The target, 2,3,4,5-tetrahydropyridine-2,6-carboxylate N-succinyltransferase from Mycobacteriales: MTSSAYARGLATLTYDGTVLDVWYPAPKLDEPVTAAGTERLETTPQQFAALAGPDETRGVARVPVATRISDLGQAPVDAYDVYLRLHLLSHRLVKPGEVNLEGAREHLANVVWTNYGPCAMKDFQMIRGQLAGGAPVTVFSVDKFPRLLDYVVPDEVTVVDSGRVRLGAYLAPGTVVGADAFIDYGAGSLSAVTVNERVCFGETVG

The starting binder, a nanobody of 114 residues: QVQLVESGGGLVQAEGSLRLSCLVSGDISSIIQLGWYRQAPGKQREFVARILITGSIEYADSVRGRFTISKDNSKKTLYLQMGSLQPEDTAVYYCRLVLVYDYWGQGTQVTVSS

The predicted pose of the binder on its target:
């Protein structure tokens, strides 16, 4: 069944307009909507009020947005669209295979993922130096996809190491993700299982 | 939808001045970047000047000290005051707005004669 989706989110953008990530804490499936796409919210939702605005030290701005997808069966059209689809999977609103993720990787920037949040690759050593006045900078990865647990903590799961599950993974209640596992976006577990292997894009276990 | 309309270009002699304007169809007080870029014949589009959401202003080295960027939020207009113009400043000048998406104007021609 083809479905639409809607979410309010908080996007992290470089000043040149590169989308580093988007956080959609409450994504929804809706009946077909009037217009697809992403727009800036004129009024910042209260949940984002302390987070929105410029972060000069990282050289980014966090922007409240609303994103609408009219047909999840069509390929994603930009980074906002991709991130919403990844959130739908990780919030268990759709299962792997129920949403089209073809070409998703092409819409995403390669991002330096840090304990201060996403950072641009461009001039990262300068950014790291600027951040050094606070807590030491830890780089978790340089990758197109972030970790699941930085965006949502699904009920009734055990994940031994946050680096083993990408945002966009579907984890059924009762799932244990072991130390030897990796679960990609668009992949996951469909039942209460222990995963000790790589589960690649488009694959499911259980 | 956001629209950008540049104006103020034209023909000017070397050492002369021009003021470019960019009218924006929406509020410009909270935009991530408002800037000017230019493209000379046979060259790639290059950065000229921008105002960032932080209030910081940045200039390309080639124009620093000669050009001044400013905005008027009530008129929804971005300006570029260009002084001490030289033939190498000849280009189509584009207004750029960064928000959710990247928006560009149609461009305005600046020609500097010797």
């Amino acid at each position: 069944m083809t479905s639409s989706a809607y979410a309010r989110g908080l996007a992290t953008l470089t000043y040149d307009g590169t989308v580093l990530d988007v956080w959609y804490p409450a994504p929804k499936l809706d009946e077909p909507v009037t217009a697809a796409g992403t727009e800036r919210l004129e009024t910042t939702p209260q949940q984002f009020a302390a987070l929105a605005g410029p972060d000069e030290t990282r050289g980014v701005a966090r922007v409240p947005v609303a994103t609408r997808i009219s047909d999840l069966g069509q390929a994603p059209v930009d980074a906002y669209d991709v991130y919403l689809r990844l959130h739908l999977l990780s919030h268990r609103l759709v299962k792997p295979g129920e949403v089209n993720l073809e070409g998703a990787r092409e819409h995403l920037a390669n991002v330096v993922w840090t304990n201060y949040g996403p950072c641009a690759m461009k001039d990262f050593q300068m950014i790291r130096g600027q951040l050094a006045g606070g807590a030491p900078v830890t780089v978790f990865s340089v990758d197109k996809f972030p970790r699941l647990l930085d965006y949502v903590v699904p009920d009734e799961v055990t994940v031994v190491d946050s680096g083993r599950v990408r945002l966009g993974a579907y984890l059924a209640p009762g799932t244990v993700v072991g130390a030897d596992a990796f679960i990609d976006y668009g992949a996951g577990s469909l039942s209460a299982v222990t995963v000790n292997e790589r589960v690649c894009f488009g694959e499911t276990v259980g | 939808q956001v629209q950008l309309v540049e104006s103020g270009g034209g023909l000017v002699q070397a050492e002369g001045s021009l003021r470019l304007s960019c009218l924006v169809s929406g509020d410009i007080s909270s935009i991530i970047q408002l800037g000017w870029y230019r493209q000379a014949p046979g060259k790639q589009r290059e950065f000229v000047a921008r105002i960032l959401i932080t209030g910081s202003i940045e200039y390309a080295d080639s124009v620093r000290g000669r050009f001044t960027i400013s905005k008027d939020n009530s008129k929804k207009t971005l300006y570029l005051q260009m002084g001490s113009l030289q033939p190498e400043d000849t280009a189509v000048y584009y207004c750029r707005l960064v928000l959710v998406y990247d928006y560009w104007g149609q461009g305005t021609q600046v020609t500097v004669s010797s």

The site on the target took in strand residues L13, T14, T38, E39, R40, A61, V63 and V65, loop residues Y15, D16, G17, P54, E56 and D78, and the helical Y80. Residues are numbered sequentially along each chain, not by an antibody scheme. Every structure and every gain or loss in binding described here was computed, and none was measured.

All three of the nanobody's binding loops reached this site. In CDR1, the S30 backbone hydrogen-bonded to target R40, and I32 lay against target L13, Y15, A61 and V63. In CDR2, L52, I53 and T54 covered a stretch formed by target Y15, P54, E56 and A61. In CDR3, R96 and V98 met target D16, L99 met target R40, and V100 and Y101 sat by target T38 and Y80. Each mutant was built on and compared with the baseline, the best design up to that point, which at first was the starting nanobody.

The first mutant, with I31L, I53T and V98Y, was far less likely to bind, by the model. It could not be placed reliably on the target, so only the old contacts offer clues. Binder I31 had merely grazed target R40, but I53 had rested on target Y15, P54 and A61, and V98 on target D16. Threonine offers less nonpolar surface than isoleucine, and tyrosine needs much more room than valine, so either could have hurt.

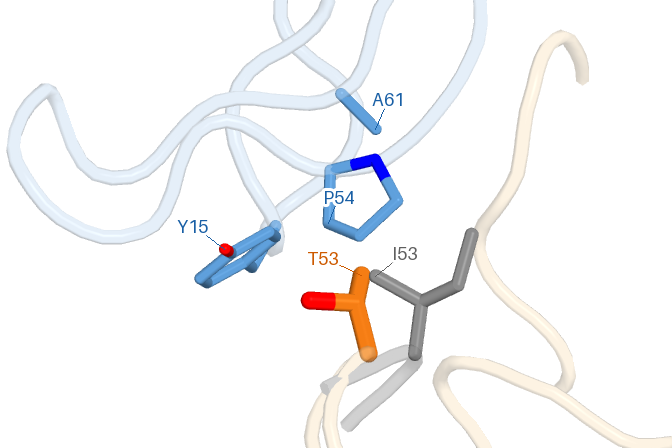
I53T laid onto the baseline pose beside target Y15, P54 and A61, with the old side chain gray, the new one orange and target residues blue. Dashes in these pictures mark polar contacts in a single prediction; the text goes by what most predictions agree on, which may be fewer bonds.

Combining S30V, I53L and S56G also cut the predicted chance of binding sharply. No dependable complex emerged. Binder S30 had bonded to target R40 through its backbone, which valine could do in principle, and S56 had only skimmed target E56. Leucine at 53 kept the nonpolar character but moved the branch point, which may have spoiled the fit against target Y15, P54 and A61.

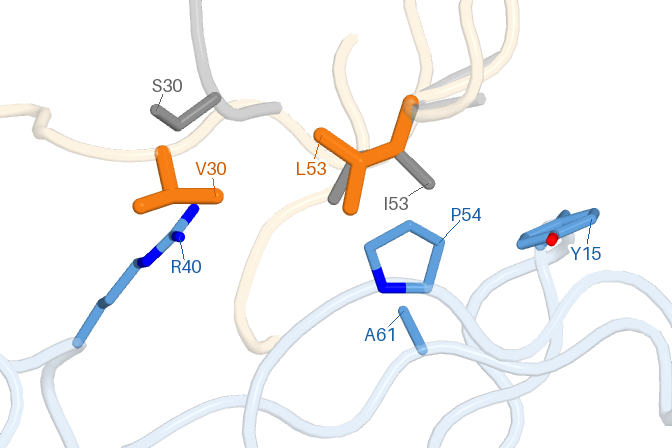
I53L and S30V laid onto the baseline pose, with target Y15, R40, P54 and A61.

With I31Q, Q33T and T54S, the model found binding much less likely. It settled on no clear arrangement of the two chains. Binder T54 had leaned on target P54 and E56, and serine lacks its methyl group, while I31 and Q33 had been marginal to the interface. Such modest contacts do not readily explain so large a drop.

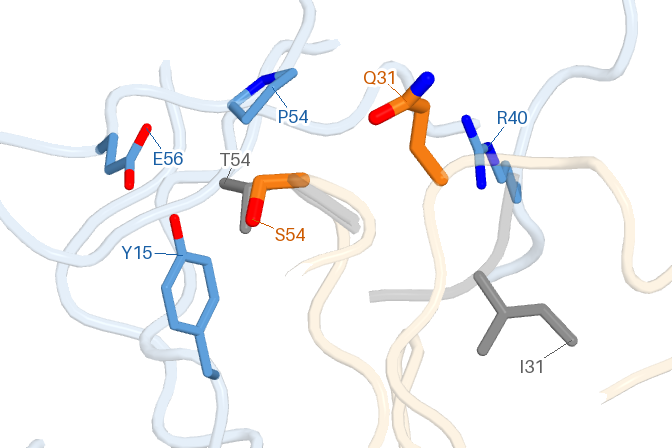
T54S and I31Q laid onto the baseline pose, with target Y15, R40, P54 and E56.

L52K, L99F and V100I together gave a design far less likely to bind in the prediction. Its position on the target was uncertain. Lysine put a charge where binder L52 had lain against target Y15, and phenylalanine put a rigid ring where L99 had met target R40. Isoleucine added one carbon to V100, which had touched target T38, E39, R40 and Y80. The effects could not be separated.

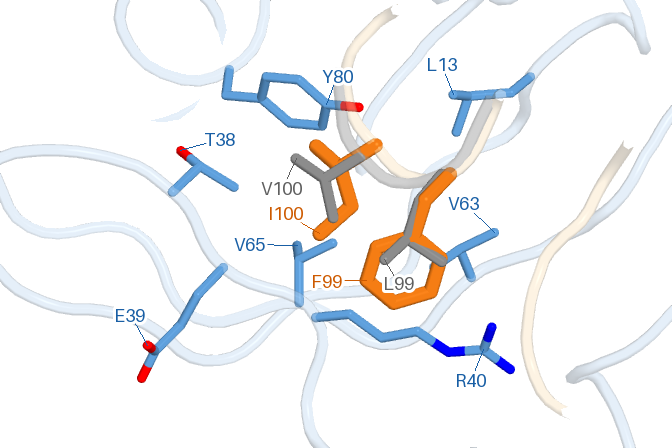
V100I and L99F laid onto the baseline pose, with target residues including T38, E39, R40 and Y80.

The pair V100D and Y101R made binding much less likely, by the model. Again there was no trustworthy complex. Binder Y101 had lain against target T38 and Y80 and hydrogen-bonded to target D78 and the T38 backbone. Arginine might pair with D78, but it has no aromatic ring. Aspartate at 100 would put a charge in a close-fitting spot near target E39, which is probably costly.

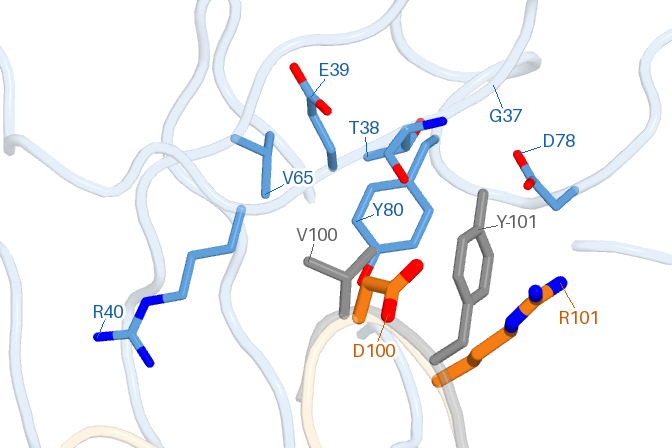
V100D and Y101R laid onto the baseline pose, with target residues including T38, E39, R40, D78 and Y80.

Next came L99Y and V100S, and the computed likelihood of binding fell steeply. The binding mode was left undefined. Serine could still have made the backbone hydrogen bond from binder V100 to target Y80, but would fill less of the space between target T38, E39, R40 and Y80. Tyrosine at 99 again brought a ring up to target R40.

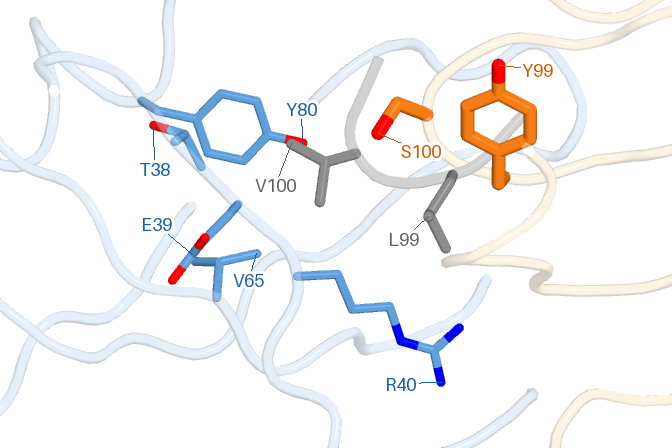
V100S and L99Y near target T38, E39, R40, V65 and Y80.

A mutant carrying L52I and I53Y was judged far less likely to bind. The model could not dock it with any certainty. Both of these CDR2 residues had touched target Y15, with I53 also reaching target P54 and A61. The changes were confined to this patch, which suggests that it needed particular side-chain shapes and that hydrophobic bulk was not enough.

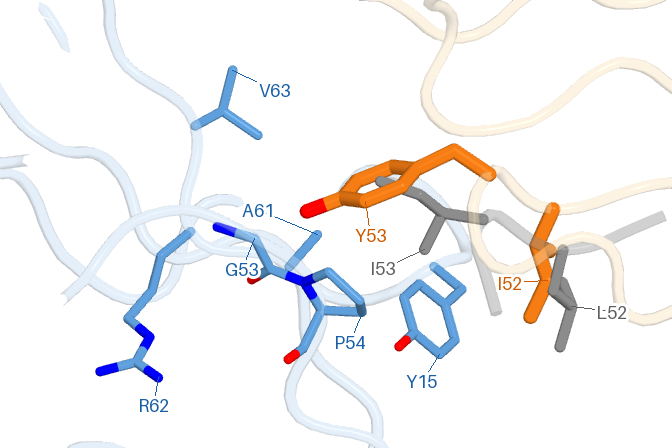
I53Y and L52I with target residues including Y15, P54 and A61.

After I32M and Y101N, predicted binding was much less likely. No convincing placement remained. Binder I32 had nestled among target L13, Y15, A61 and V63, and the flexible, unbranched methionine may have suited that patch less well. Asparagine at 101 can form hydrogen bonds, but is probably too short both to reach target D78 and to cover target Y80.

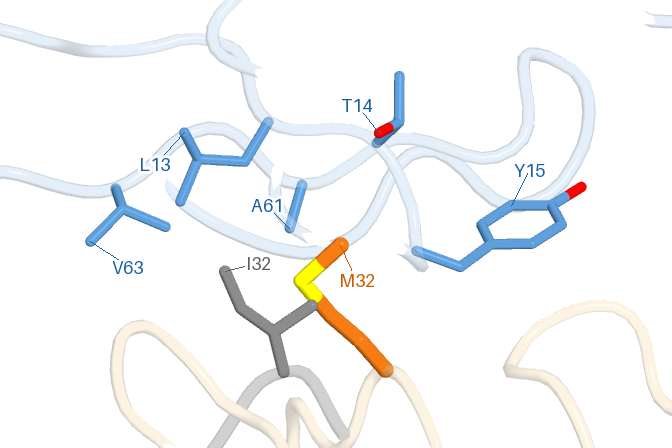
I32M among target L13, T14, Y15, A61 and V63.

The model rated the combination of S30I, V98P and L99F far less likely to bind. Its structure on the target was unreliable. Binder V98 had sat against target D16, and proline there would restrict the CDR3 backbone and remove an amide hydrogen. The other changes put bulkier nonpolar groups at two binder positions that had faced the charged target R40.

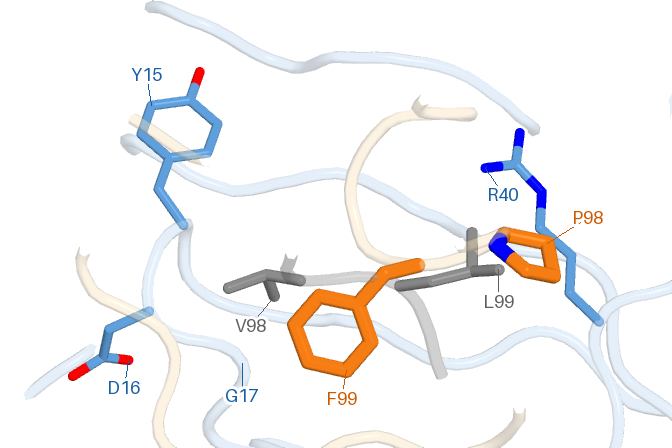
L99F and V98P near target Y15, D16, G17 and R40.

I31L, V100A and Y101H also left the nanobody much less likely to bind, by the model. The prediction gave no firm geometry. Alanine would remove much of binder V100's contact surface, and histidine, though aromatic, is shorter than the Y101 that had reached target D78. A weakened hold around target T38 and Y80 is a plausible reading.

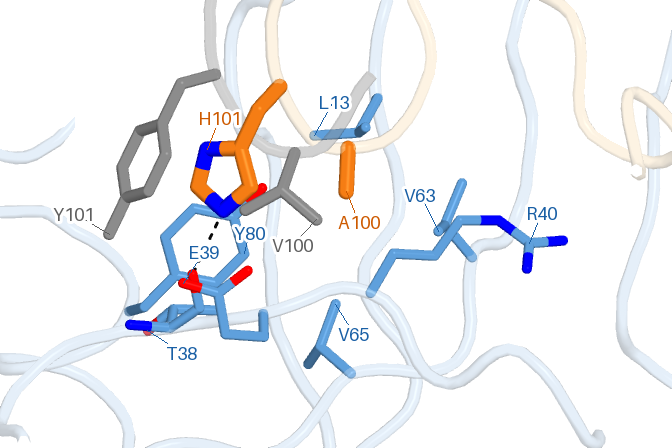
V100A and Y101H with target residues including T38, E39, R40 and Y80.

For I32E with L99F, the predicted odds of binding were far lower. The complex was poorly defined. Glutamate at binder position 32 would bring a carboxylate against target L13, A61 and V63, which cannot compensate it for lost water. That is a likely liability, although the ring at 99 beside target R40 may have contributed.

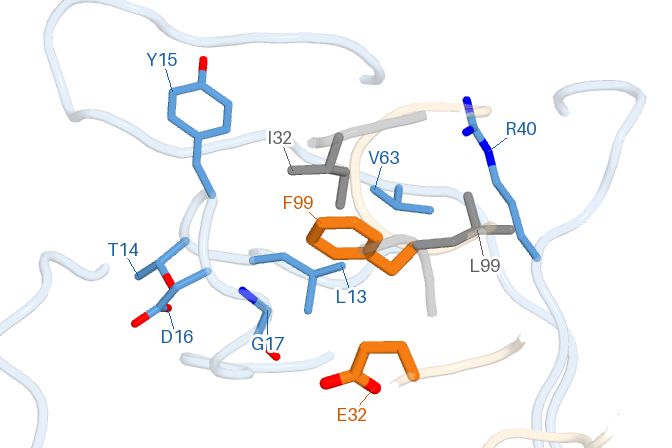
L99F and I32E with target residues including L13, Y15, R40 and V63.

Changing L52P, L99Y and V100T at once made predicted binding much less likely. No secure fit was found. Proline could have distorted CDR2 where binder L52 had met target Y15. Threonine at 100 has nearly the shape of valine but trades a methyl for a hydroxyl, and position 99 again carried a ring, so there were several possible causes.

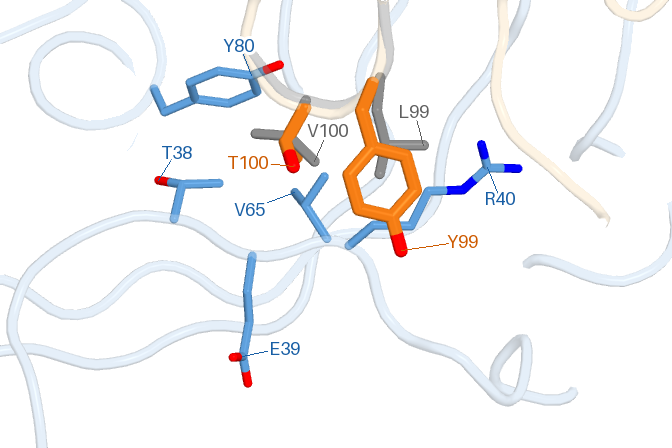
V100T and L99Y near target T38, E39, R40, V65 and Y80.

The double mutant I53T and V98Y was far less likely to bind, according to the model. It was the first mutant without I31L, and it too lacked a credible placement. The change at 31 was therefore not needed for the loss. Disturbing the binder's contacts with target Y15, P54 and A61, with target D16, or with both appears to have been enough.

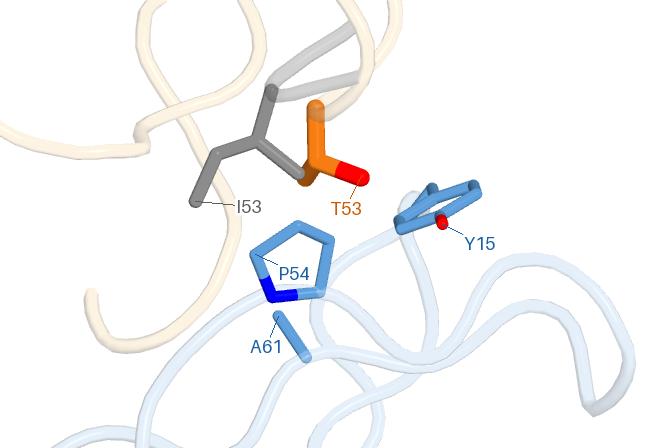
I53T laid onto the baseline pose beside target Y15, P54 and A61.

With S56K and D102S, the nanobody became more likely to bind, by the model. The contacts do not explain why. Binder S56 had only brushed target E56, the lysine made no lasting contact, and position 102 had none before or after. Both changes made the binder more positive, which might suit a site bearing target D16, E39, E56 and D78, but that is only an inference. This mutant became the baseline.

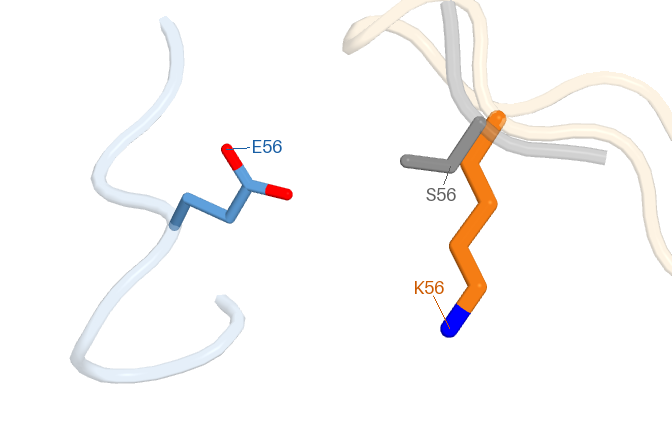
Binder change S56K and target E56.

On that background, I32W, V100A and Y101T made binding far less likely in the model. The chains no longer came together in a well-defined way. Tryptophan may have been too large for binder I32's place among target L13, Y15, A61 and V63, while alanine and threonine shrank the CDR3 residues that had covered target T38 and Y80.

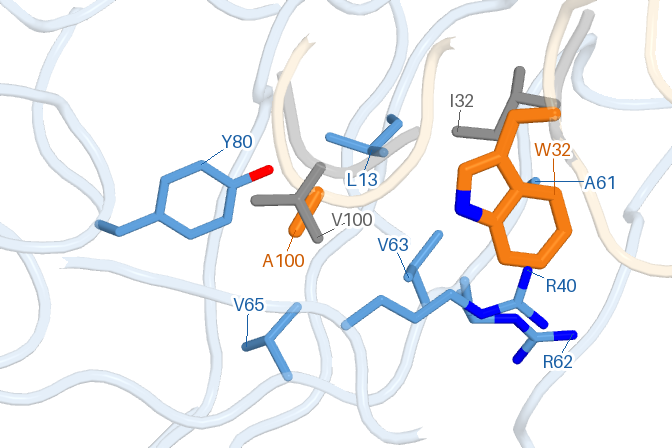
I32W and V100A with target residues including L13, R40, A61, V63 and Y80.

S30N, L34I and L99D together raised the predicted likelihood of binding. Binder L99 had simply rested against target R40, whereas D99 formed a salt bridge with it. Binder N30 held the same arginine through its backbone, in place of the hydrogen bond from S30, and position 34 made no lasting target contact in either form. Elsewhere, binder T54 picked up contact with target P54, while I53 lost target Y15 and V100 lost target E39. Charge pairing is the most evident explanation for the gain, though D99 was not tested alone. All three changes were carried into the baseline.

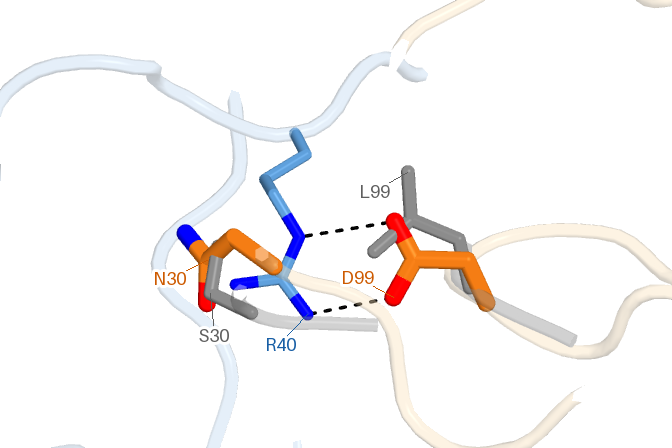
L99D and S30N beside target R40.

Adding I31A, Q33M and V100I gave a mutant that the model considered more likely to bind. Binder I100 kept valine's contacts with target T38, R40 and Y80 and the backbone bond to Y80, and it also reached target E39 and V65. The extra carbon seems to have filled available space. Binder A31 grazed target R40 as I31 had, and V98 regained contact with target D16. There were costs, since M33 gave up the hydrogen bond from Q33 to the target Y15 backbone, and binder Y101 lost its bond to the target T38 backbone. V100I had earlier appeared in a much poorer mutant alongside L52K and L99F, a reminder that a group's outcome is not a verdict on each member. This mutant became the baseline.

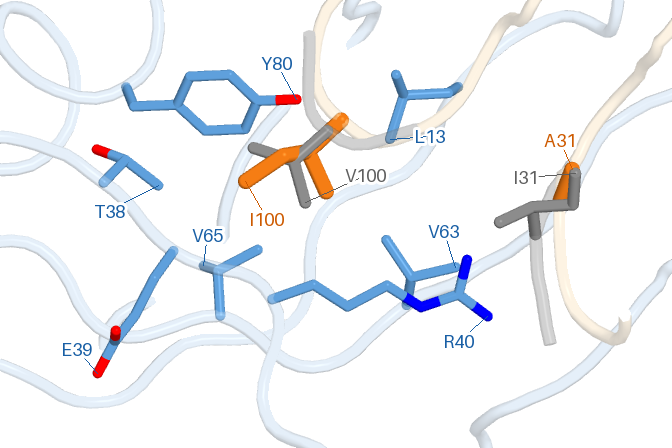
V100I and I31A with target residues including T38, E39, R40, V65 and Y80.

R50I, V98W and Y101I produced a design far less likely to bind, by the model. Binder W98 traded valine's contact with target D16 for target L13, G17 and T18 and a hydrogen bond to the target T14 backbone. Binder I101 only skimmed target T38, losing tyrosine's contact with target Y80 and its bond to target D78. Binder I100 also left Y80 and met target L13, and I50 lost the faint contact of R50 with target Y15. The new contacts apparently could not make up for the lost hold around Y80, and the baseline was kept.

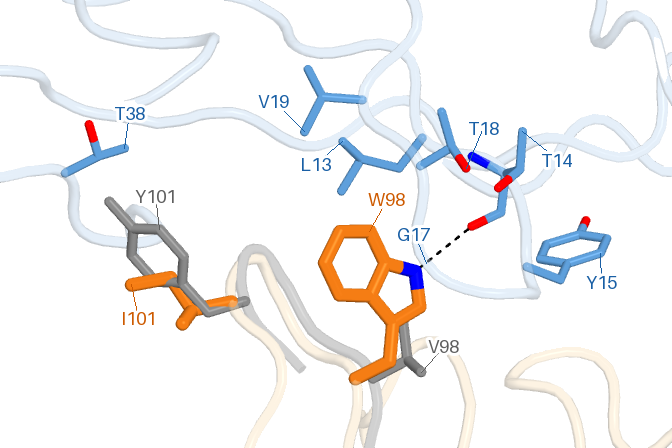
V98W and Y101I with target residues including L13, T14, G17, T18 and T38.

The best design overall therefore carried S30N, I31A, Q33M, L34I, S56K, L99D, V100I and D102S. By the model, it was far more likely to bind than the starting nanobody, and its interface was predicted with confidence.

Its sequence: QVQLVESGGGLVQAEGSLRLSCLVSGDISNAIMIGWYRQAPGKQREFVARILITGKIEYADSVRGRFTISKDNSKKTLYLQMGSLQPEDTAVYYCRLVDIYSYWGQGTQVTVSS

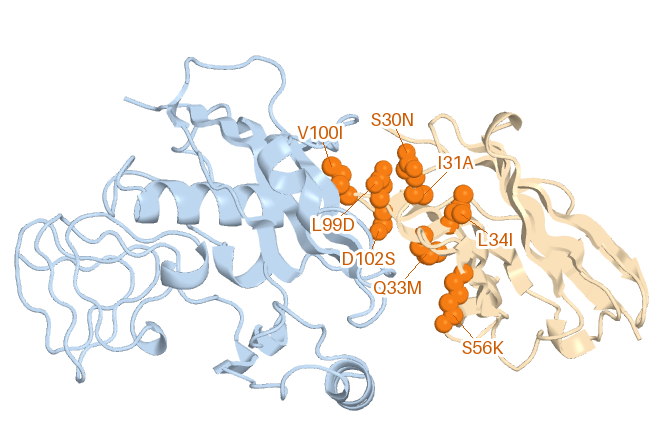
The final complex, with the target pale blue, the binder pale orange and side chains that differ from the start shown as orange spheres.

Because changes always came in groups, the preferences at single positions remain inferences. The predictions favor a branched nonpolar side chain at binder position 100, with isoleucine reaching from target T38 and Y80 to V65, and a tyrosine at 101 to cover target Y80 and bond to target D78. Beside target R40, they favor aspartate at binder 99 and a small polar residue at 30 that keeps the backbone hydrogen bond. They also favor retaining binder I32 against target L13, Y15, A61 and V63, binder L52, I53 and T54 along target Y15, P54 and E56, and binder R96 and V98 at target D16.

The predictions argue against rings at binder 98 or 99, smaller or polar residues at 100, replacing Y101, and altering the shape or charge of the side chains at 32, 52 and 53. Peripheral binder positions such as 31, 33, 34, 56 and 102 left more room for change.